Researcher: The surface this minibinder covers combines a strand edge, a partly hydrophobic helix face and neighboring loops on 3-hydroxyacyl-[acyl-carrier-protein] dehydratase from Mucilaginibacter.

Target: MTAIANDIFNIDSITHANESIEAILSINSGSTIFDGHFPGQPVVPGACMLQVVKDVLENVLSGSFQLKKAGNIKFICMIIPSLNDMIQLEITYKLIDDSVNVNAKLVSNDVICFKFQGNFVESGKR

Starting binder: MKRSKKLEKAIEKYKRKIKKLYEEGFIDEEQYENAIDFLDDAEFGSAEDLRMFFGPDTKESLLIFAYPIYYIMKKR

The predicted pose of the binder on its target:
């Protein structure tokens, strides 16, 4: 079975301060995911955008999380490998007991392309 | 939101397709249950947002979202 989301984005850098995270992402335009999504018109899948939010959050907070609630999911513009070669991921979060409230957006060419608001809980680690 | 008739119809369509993937053995029970839970709980703003999340209505596209959803929802 193919691992999809980790094949599309490279995390080039992460800056973290004061419950705010900024990551610079690049797109692996050679990913075979684009052969099927979509032939002749490569487009980053929306599910992969949400997965990279989780990946960056887990990296910064040094933990394993699971999504409990995905609210207010909006796709404002497509991310296309030939047109979008550097993507800025912006996360703000608030720790509440054993969960994390997250607001995230992906920005390409100074345009917000994806917005997400949700709640993650720490996976069953001790 | 689940209140839009168009969005509700789209969600039910994807649930049926995910169930077919499970019945045909392309995803396991945990992957199936997590995908259904995600569709029940996620607040998409419109049917278009849902379509952008999943991509084209093919087996390959449905498998693309089933694995990221499983990864996002898994407890481990």
């Amino acid at each position: 079975m193919t691992a999809i989301a980790n094949d599309i984005f490279n995390i080039d850098s992460i800056t973290h301060a004061n419950e705010s995270i900024e990551a610079i992402l690049s797109i692996n335009s050679g990913s075979t995911i684009f052969d099927g999504h979509f032939p002749g018109q490569p487009v980053v899948p929306g599910a992969c955008m949400l997965q990279v939010v989780k990946d960056v959050l887990e990296n910064v907070l040094s933990g394993s999380f699971q999504l409990k609630k995905a609210g207010n999911i909006k796709f404002i513009c497509m991310i296309i490998p030939s047109l979008n070669d550097m993507i800025q991921l912006e996360i703000t979060y608030k720790l509440i007991d054993d969960s994390v409230n997250v607001n995230a957006k992906l920005v390409s060419n100074d345009v917000i392309c994806f917005k997400f608001q949700g709640n993650f809980v720490e996976s069953g680690k001790r | 939101m689940k209140r839009s008739k168009k969005l509700e119809k789209a969600i039910e369509k994807y649930k049926r397709k995910i169930k077919k993937l499970y019945e045909e053995g392309f995803i396991d029970e945990e992957q199936y249950e997590n995908a259904i839970d995600f569709l029940d709980d996620a607040e998409f703003g419109s049917a278009e947002d849902l379509r952008m999340f999943f991509g084209p209505d093919t087996k390959e596209s449905l498998l693309i979202f089933a694995y990221p959803i499983y990864y996002i929802m898994k407890k481990r």

Modeller: Every structure and outcome here is a computational prediction, not a measurement.

Researcher: The first step changes the binder's E to Q at position 43 and D to L at 49. E43 pairs with the backbone of target A70, N72 and I73; D49 touches target K74 and hydrogen-bonds to the F75 backbone.

Modeller: The pair is predicted to bind worse. No reliable pose emerges, and neither mutation can be blamed separately.

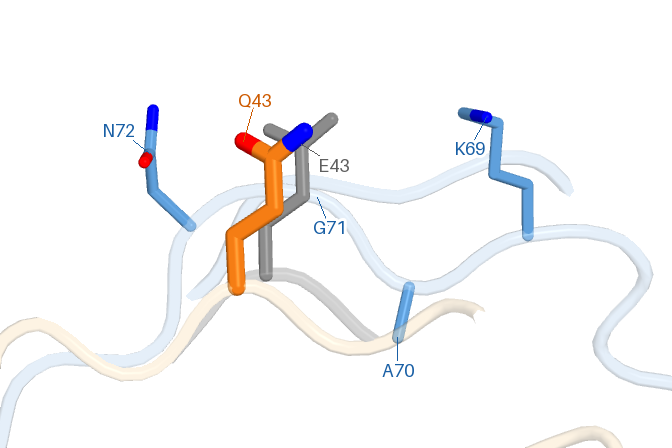
E to Q at 43 is shown near target K69, A70, G71 and N72, with the old side chain gray, the new orange and target residues blue. Throughout, dashed lines are the polar contacts of just the one model drawn; some don't hold up in repeat predictions, and the text doesn't count them.

Researcher: What about M to Q at 73, which rests against target L67?

Modeller: It comes out behind in the prediction. Its placement is uncertain, but a polar amide may suit that leucine poorly.

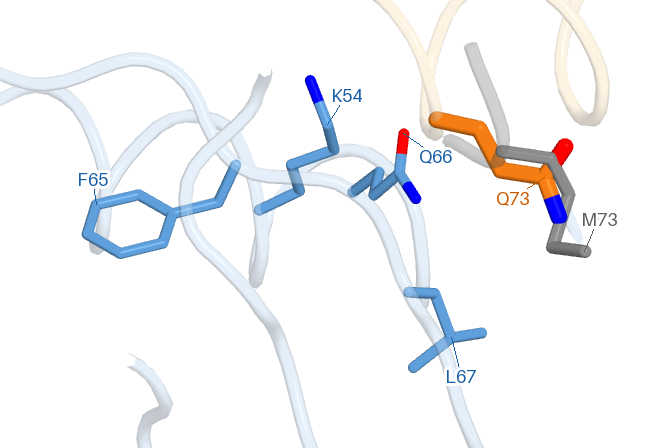
M to Q at 73 is overlaid on the earlier pose beside target K54, F65, Q66 and L67.

Researcher: And E to R at 43, along the target strand?

Modeller: That is a poorer predicted binder. There is no dependable pose, so repulsion from target K69 is only a guess.

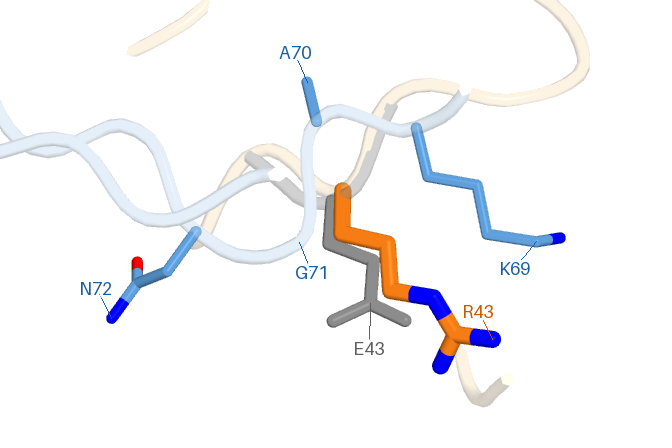
E to R at 43 appears with target K69, A70, G71 and N72.

Researcher: Y to K at 67, in the binder's fourth helix, where tyrosine touches target M1?

Modeller: The mutation is predicted to be neutral, so the starting design remains the current lead. Lysine finds no lasting partner, suggesting that contact matters little.

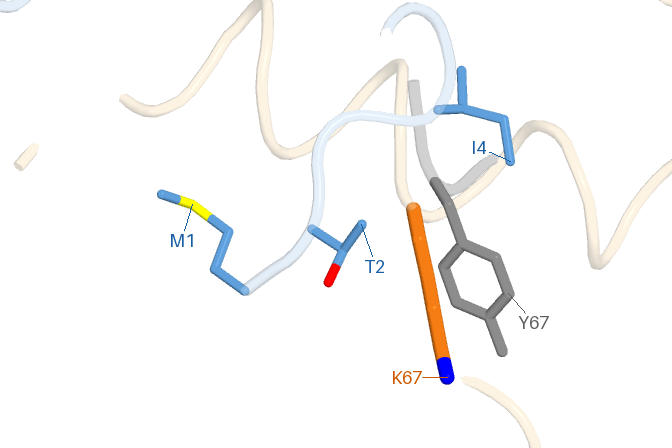
Y to K at 67 appears with target M1, T2 and I4.

Researcher: Next door is P to T at 68, where proline sits against target A47.

Modeller: This is predicted to bind far better and becomes the current lead. Threonine keeps A47 and adds target Q51, though binder M73 loosens from target L67. Replacing proline probably helps the helix by restoring a backbone NH, while a small polar side chain suits glutamine.

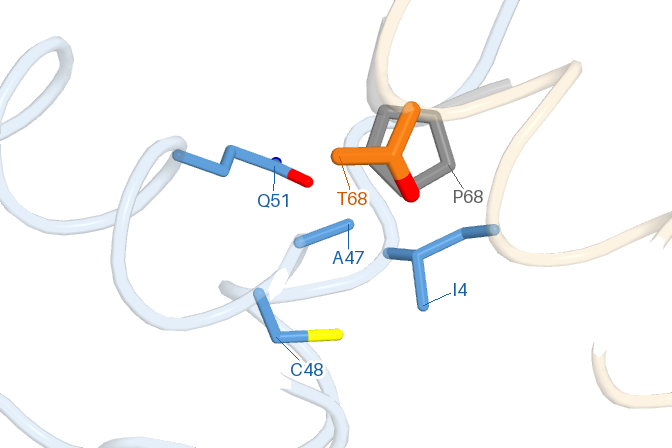
P to T at 68 is shown with target I4, A47, C48 and Q51.

Researcher: How about I to W at 64 with Y to F at 71? I64 lies against target H37 and P45; Y71 now grazes target M1, A3 and K54.

Modeller: Together they are predicted to destabilize the complex greatly. W64 meets target I4 and I33 instead, F71 touches target A5, and binder F53 loses its backbone bond to target G46. Tryptophan may be too bulky, but its effect is not isolated.

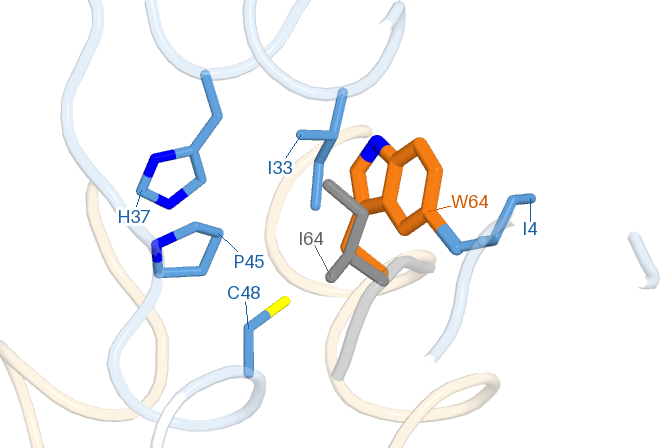
I to W at 64 appears with target I4, I33, H37, P45 and C48.

Researcher: Then I to L at 64, on that same patch, with K to M at 75? K75 touches target Q66, and its backbone bonds to target S123.

Modeller: This pair is predicted to bind worse. L64 keeps target P45 but trades H37 for I33; M75 touches both old partners without the hydrogen bond. Backbone bonds around target G46 also rearrange. Either mutation could be responsible.

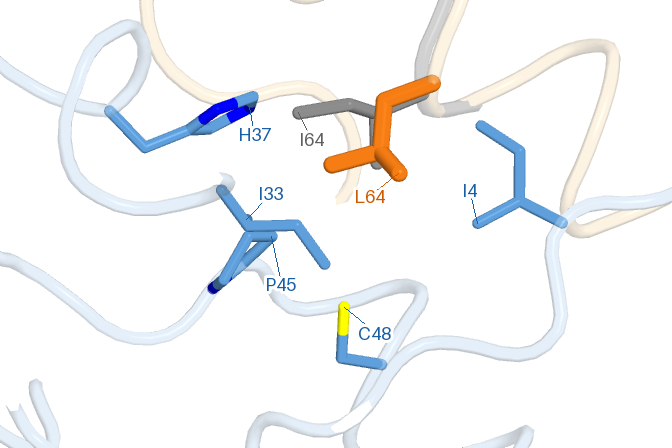
I to L at 64 appears with target I4, I33, H37, P45 and C48.

Researcher: M to L at 73, where methionine now only brushes target Q66 and L67?

Modeller: It is predicted to be deleterious. Leucine does settle against L67, so the contacts leave this unexplained.

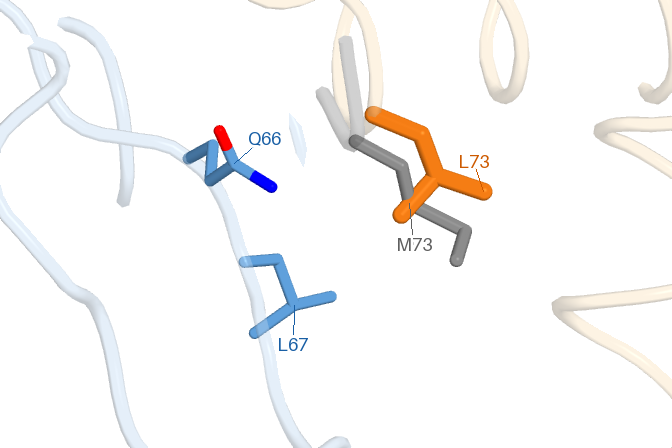
M to L at 73 is shown beside target Q66 and L67.

Researcher: K to Y at 75, the tail residue contacting target Q66 and S123?

Modeller: Tyrosine comes out behind in the prediction. It touches only S123, without the hydrogen bond; a bulky ring may fit this polar patch badly.

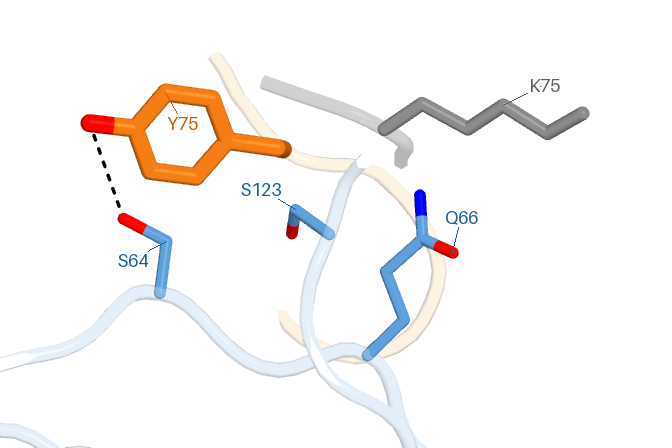
K to Y at 75 appears with target S64, Q66 and S123, the old binder overlaid on the new pose.

Researcher: And K to M at 75 alone, starting from those same contacts?

Modeller: It makes a poorer predicted binder. Methionine touches target Q66 and S123, but the hydrogen bond goes, and binder I64 leaves target P45. Large hydrophobic groups seem unwelcome here.

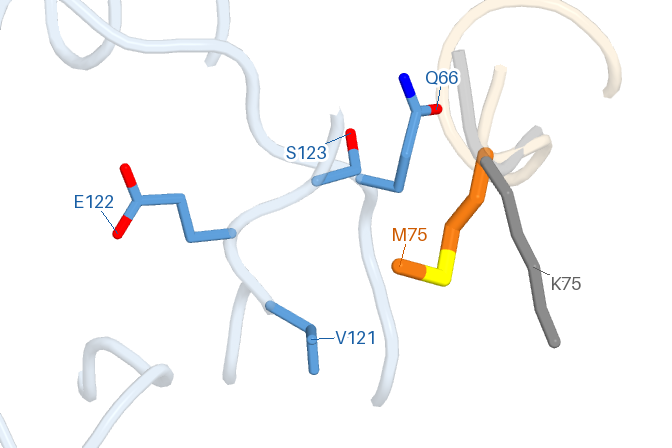
K to M at 75 appears with target Q66, V121, E122 and S123.

Researcher: R to Q at 76, the terminal residue, which skims target S123?

Modeller: That is predicted to stabilize the complex and joins T68 in the current lead. Glutamine only brushes target K54, S64 and S123, so contacts explain little; removing positive charge near K54 may help.

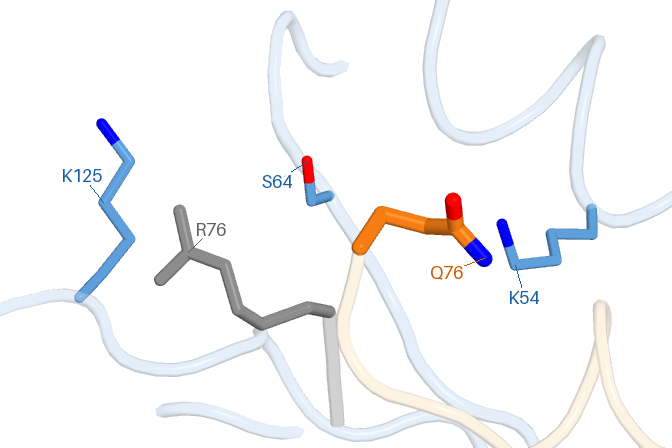
R to Q at 76 is shown with target K54, S64 and K125.

Researcher: P to A at 56, in a binder loop against target H37 and F38?

Modeller: Predicted binding is about the same, and proline stays. Alanine keeps only target F38, while gains and losses elsewhere may cancel.

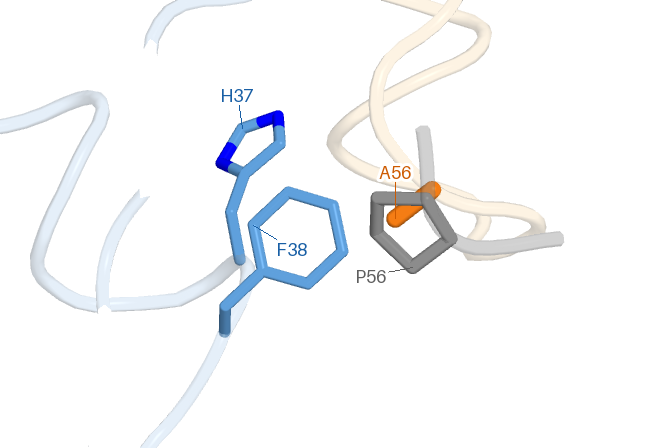
P to A at 56 appears beside target H37 and F38.

Researcher: G to W at 45, a loop residue whose backbone bonds to target I73?

Modeller: It is predicted to bind far worse. Tryptophan keeps the bond and adds packing against target I73 and K74, so the cost may lie in a loop shape that needs glycine's flexibility.

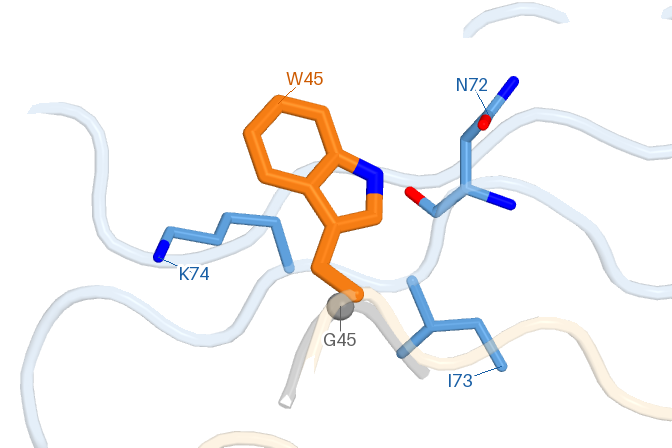
G to W at 45 appears with target N72, I73 and K74.

Researcher: E to G at 43? Besides its backbone pairing, glutamate now touches target G71 and forms a salt bridge with target K69.

Modeller: It comes out level in the prediction and is not kept. Glycine retains backbone bonds to target A70 and I73, although binder G45 loses its own to I73. The glutamate side chain appears dispensable.

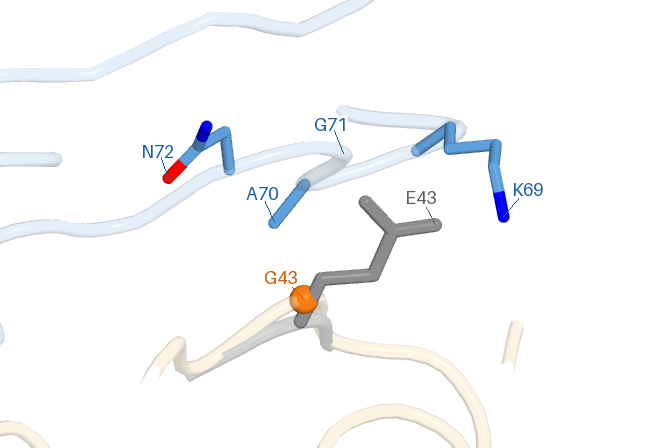
E to G at 43 appears with target K69, A70, G71 and N72.

Researcher: Suppose E to G at 43 comes with Y to K at 71, where tyrosine now leans on target Q51.

Modeller: The combination is predicted to be beneficial, and both enter the current lead. G43 keeps the same two backbone bonds, and K71 lightly touches target Q51 and K54. Binder F53 and M73 gain target I73 and L67 respectively, while binder T68 loses Q51. Since glycine alone is neutral, lysine likely supplies the gain, perhaps only alongside glycine.

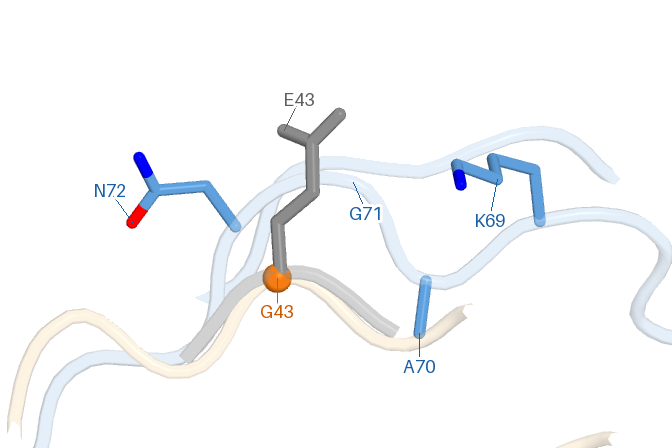
E to G at 43 is shown beside target K69, A70, G71 and N72.

Researcher: F to M at 38, in the binder's second helix, whose ring presses on target L50 and A70?

Modeller: That falls far behind in the prediction. Methionine only grazes target L50, L67 and A70, and binder D41 loses its hydrogen bond to target K69. A flexible chain probably cannot fill this hydrophobic patch as the ring does.

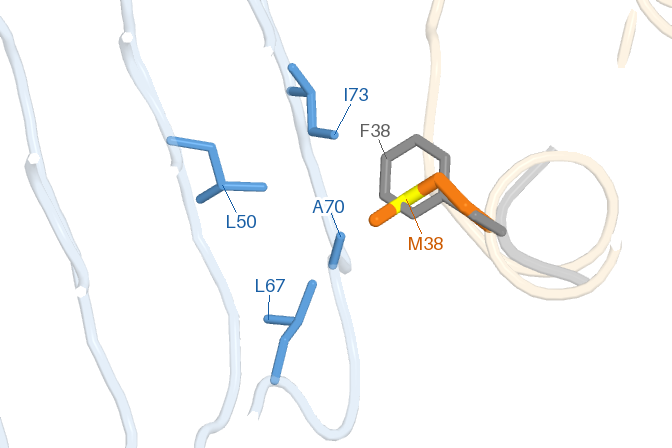
F to M at 38 appears with target L50, L67, A70 and I73.

Researcher: K to R at 71, where lysine lightly contacts target Q51 and K54?

Modeller: The swap is predicted to be neutral, so lysine stays. Arginine merely skims target I4, N6 and Q51, suggesting neither residue is an anchor.

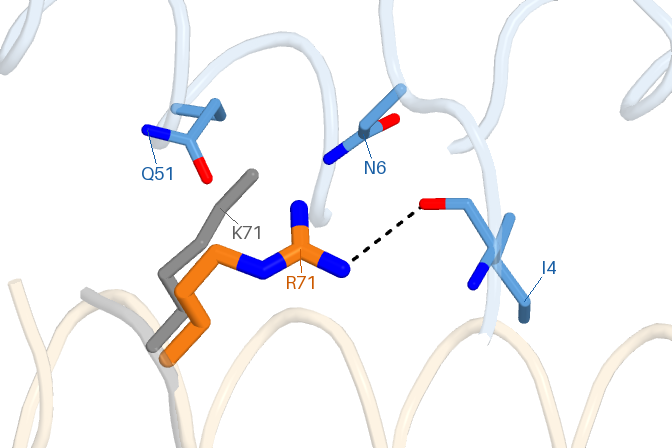
K to R at 71 appears with target I4, N6 and Q51.

Researcher: K to G at 75, where lysine now just brushes target Q66?

Modeller: Predicted binding hardly changes, and the current lead stands. Glycine's backbone hydrogen-bonds to Q66, so a side chain seems unnecessary here.

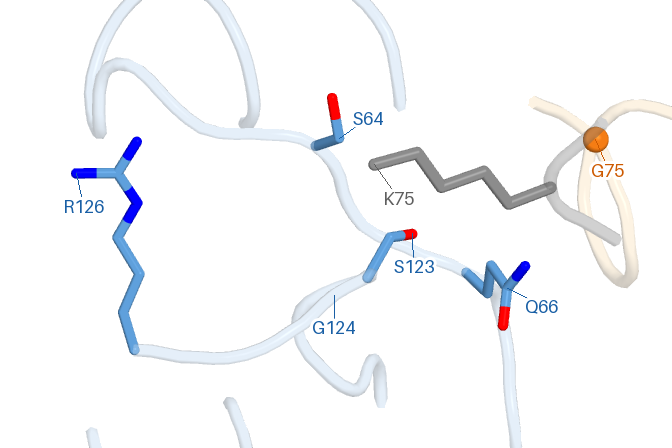
K to G at 75 appears with target S64, Q66, S123, G124 and R126.

Researcher: Which design is best overall?

Modeller: The one carrying E to G at 43, P to T at 68, Y to K at 71 and R to Q at 76. It is predicted to bind far better than the start, with a confidently modelled interface.

Its sequence: MKRSKKLEKAIEKYKRKIKKLYEEGFIDEEQYENAIDFLDDAGFGSAEDLRMFFGPDTKESLLIFAYTIYKIMKKQ

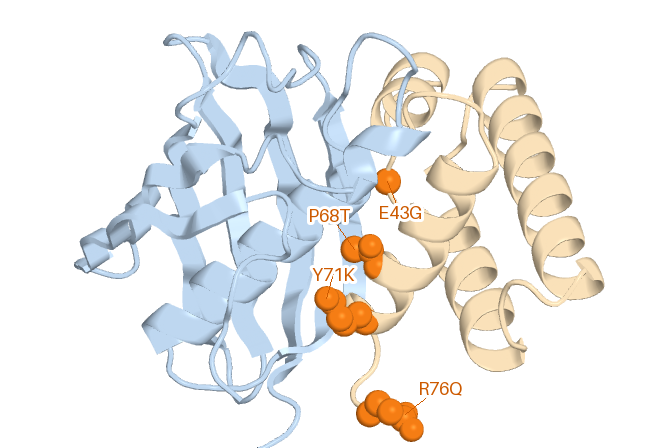
The whole complex shows the target pale blue, the binder pale orange and the mutated side chains as orange spheres.

Researcher: What does this target want from a binder?

Modeller: The predictions favor a hydrophobic center: an aromatic ring at binder position 38 against target L50 and A70, with binder M73 on target L67 and binder I64 on target H37 and P45. Binder M52, F53 and I72 also pack extensively, though no mutation tests them. Along the target strand, the favored design pairs its backbone at 43, keeps glycine at 45, and bridges D49 to target K74.

The clearest predicted gain is threonine replacing helical proline at 68, over target A47. At the binder's rim, the predictions favor lysine or arginine at 71 and glutamine at 76. They disfavor arginine at 43, tryptophan at 45, large hydrophobic residues at 75, and even the seemingly mild swaps to methionine at 38 or leucine at 73.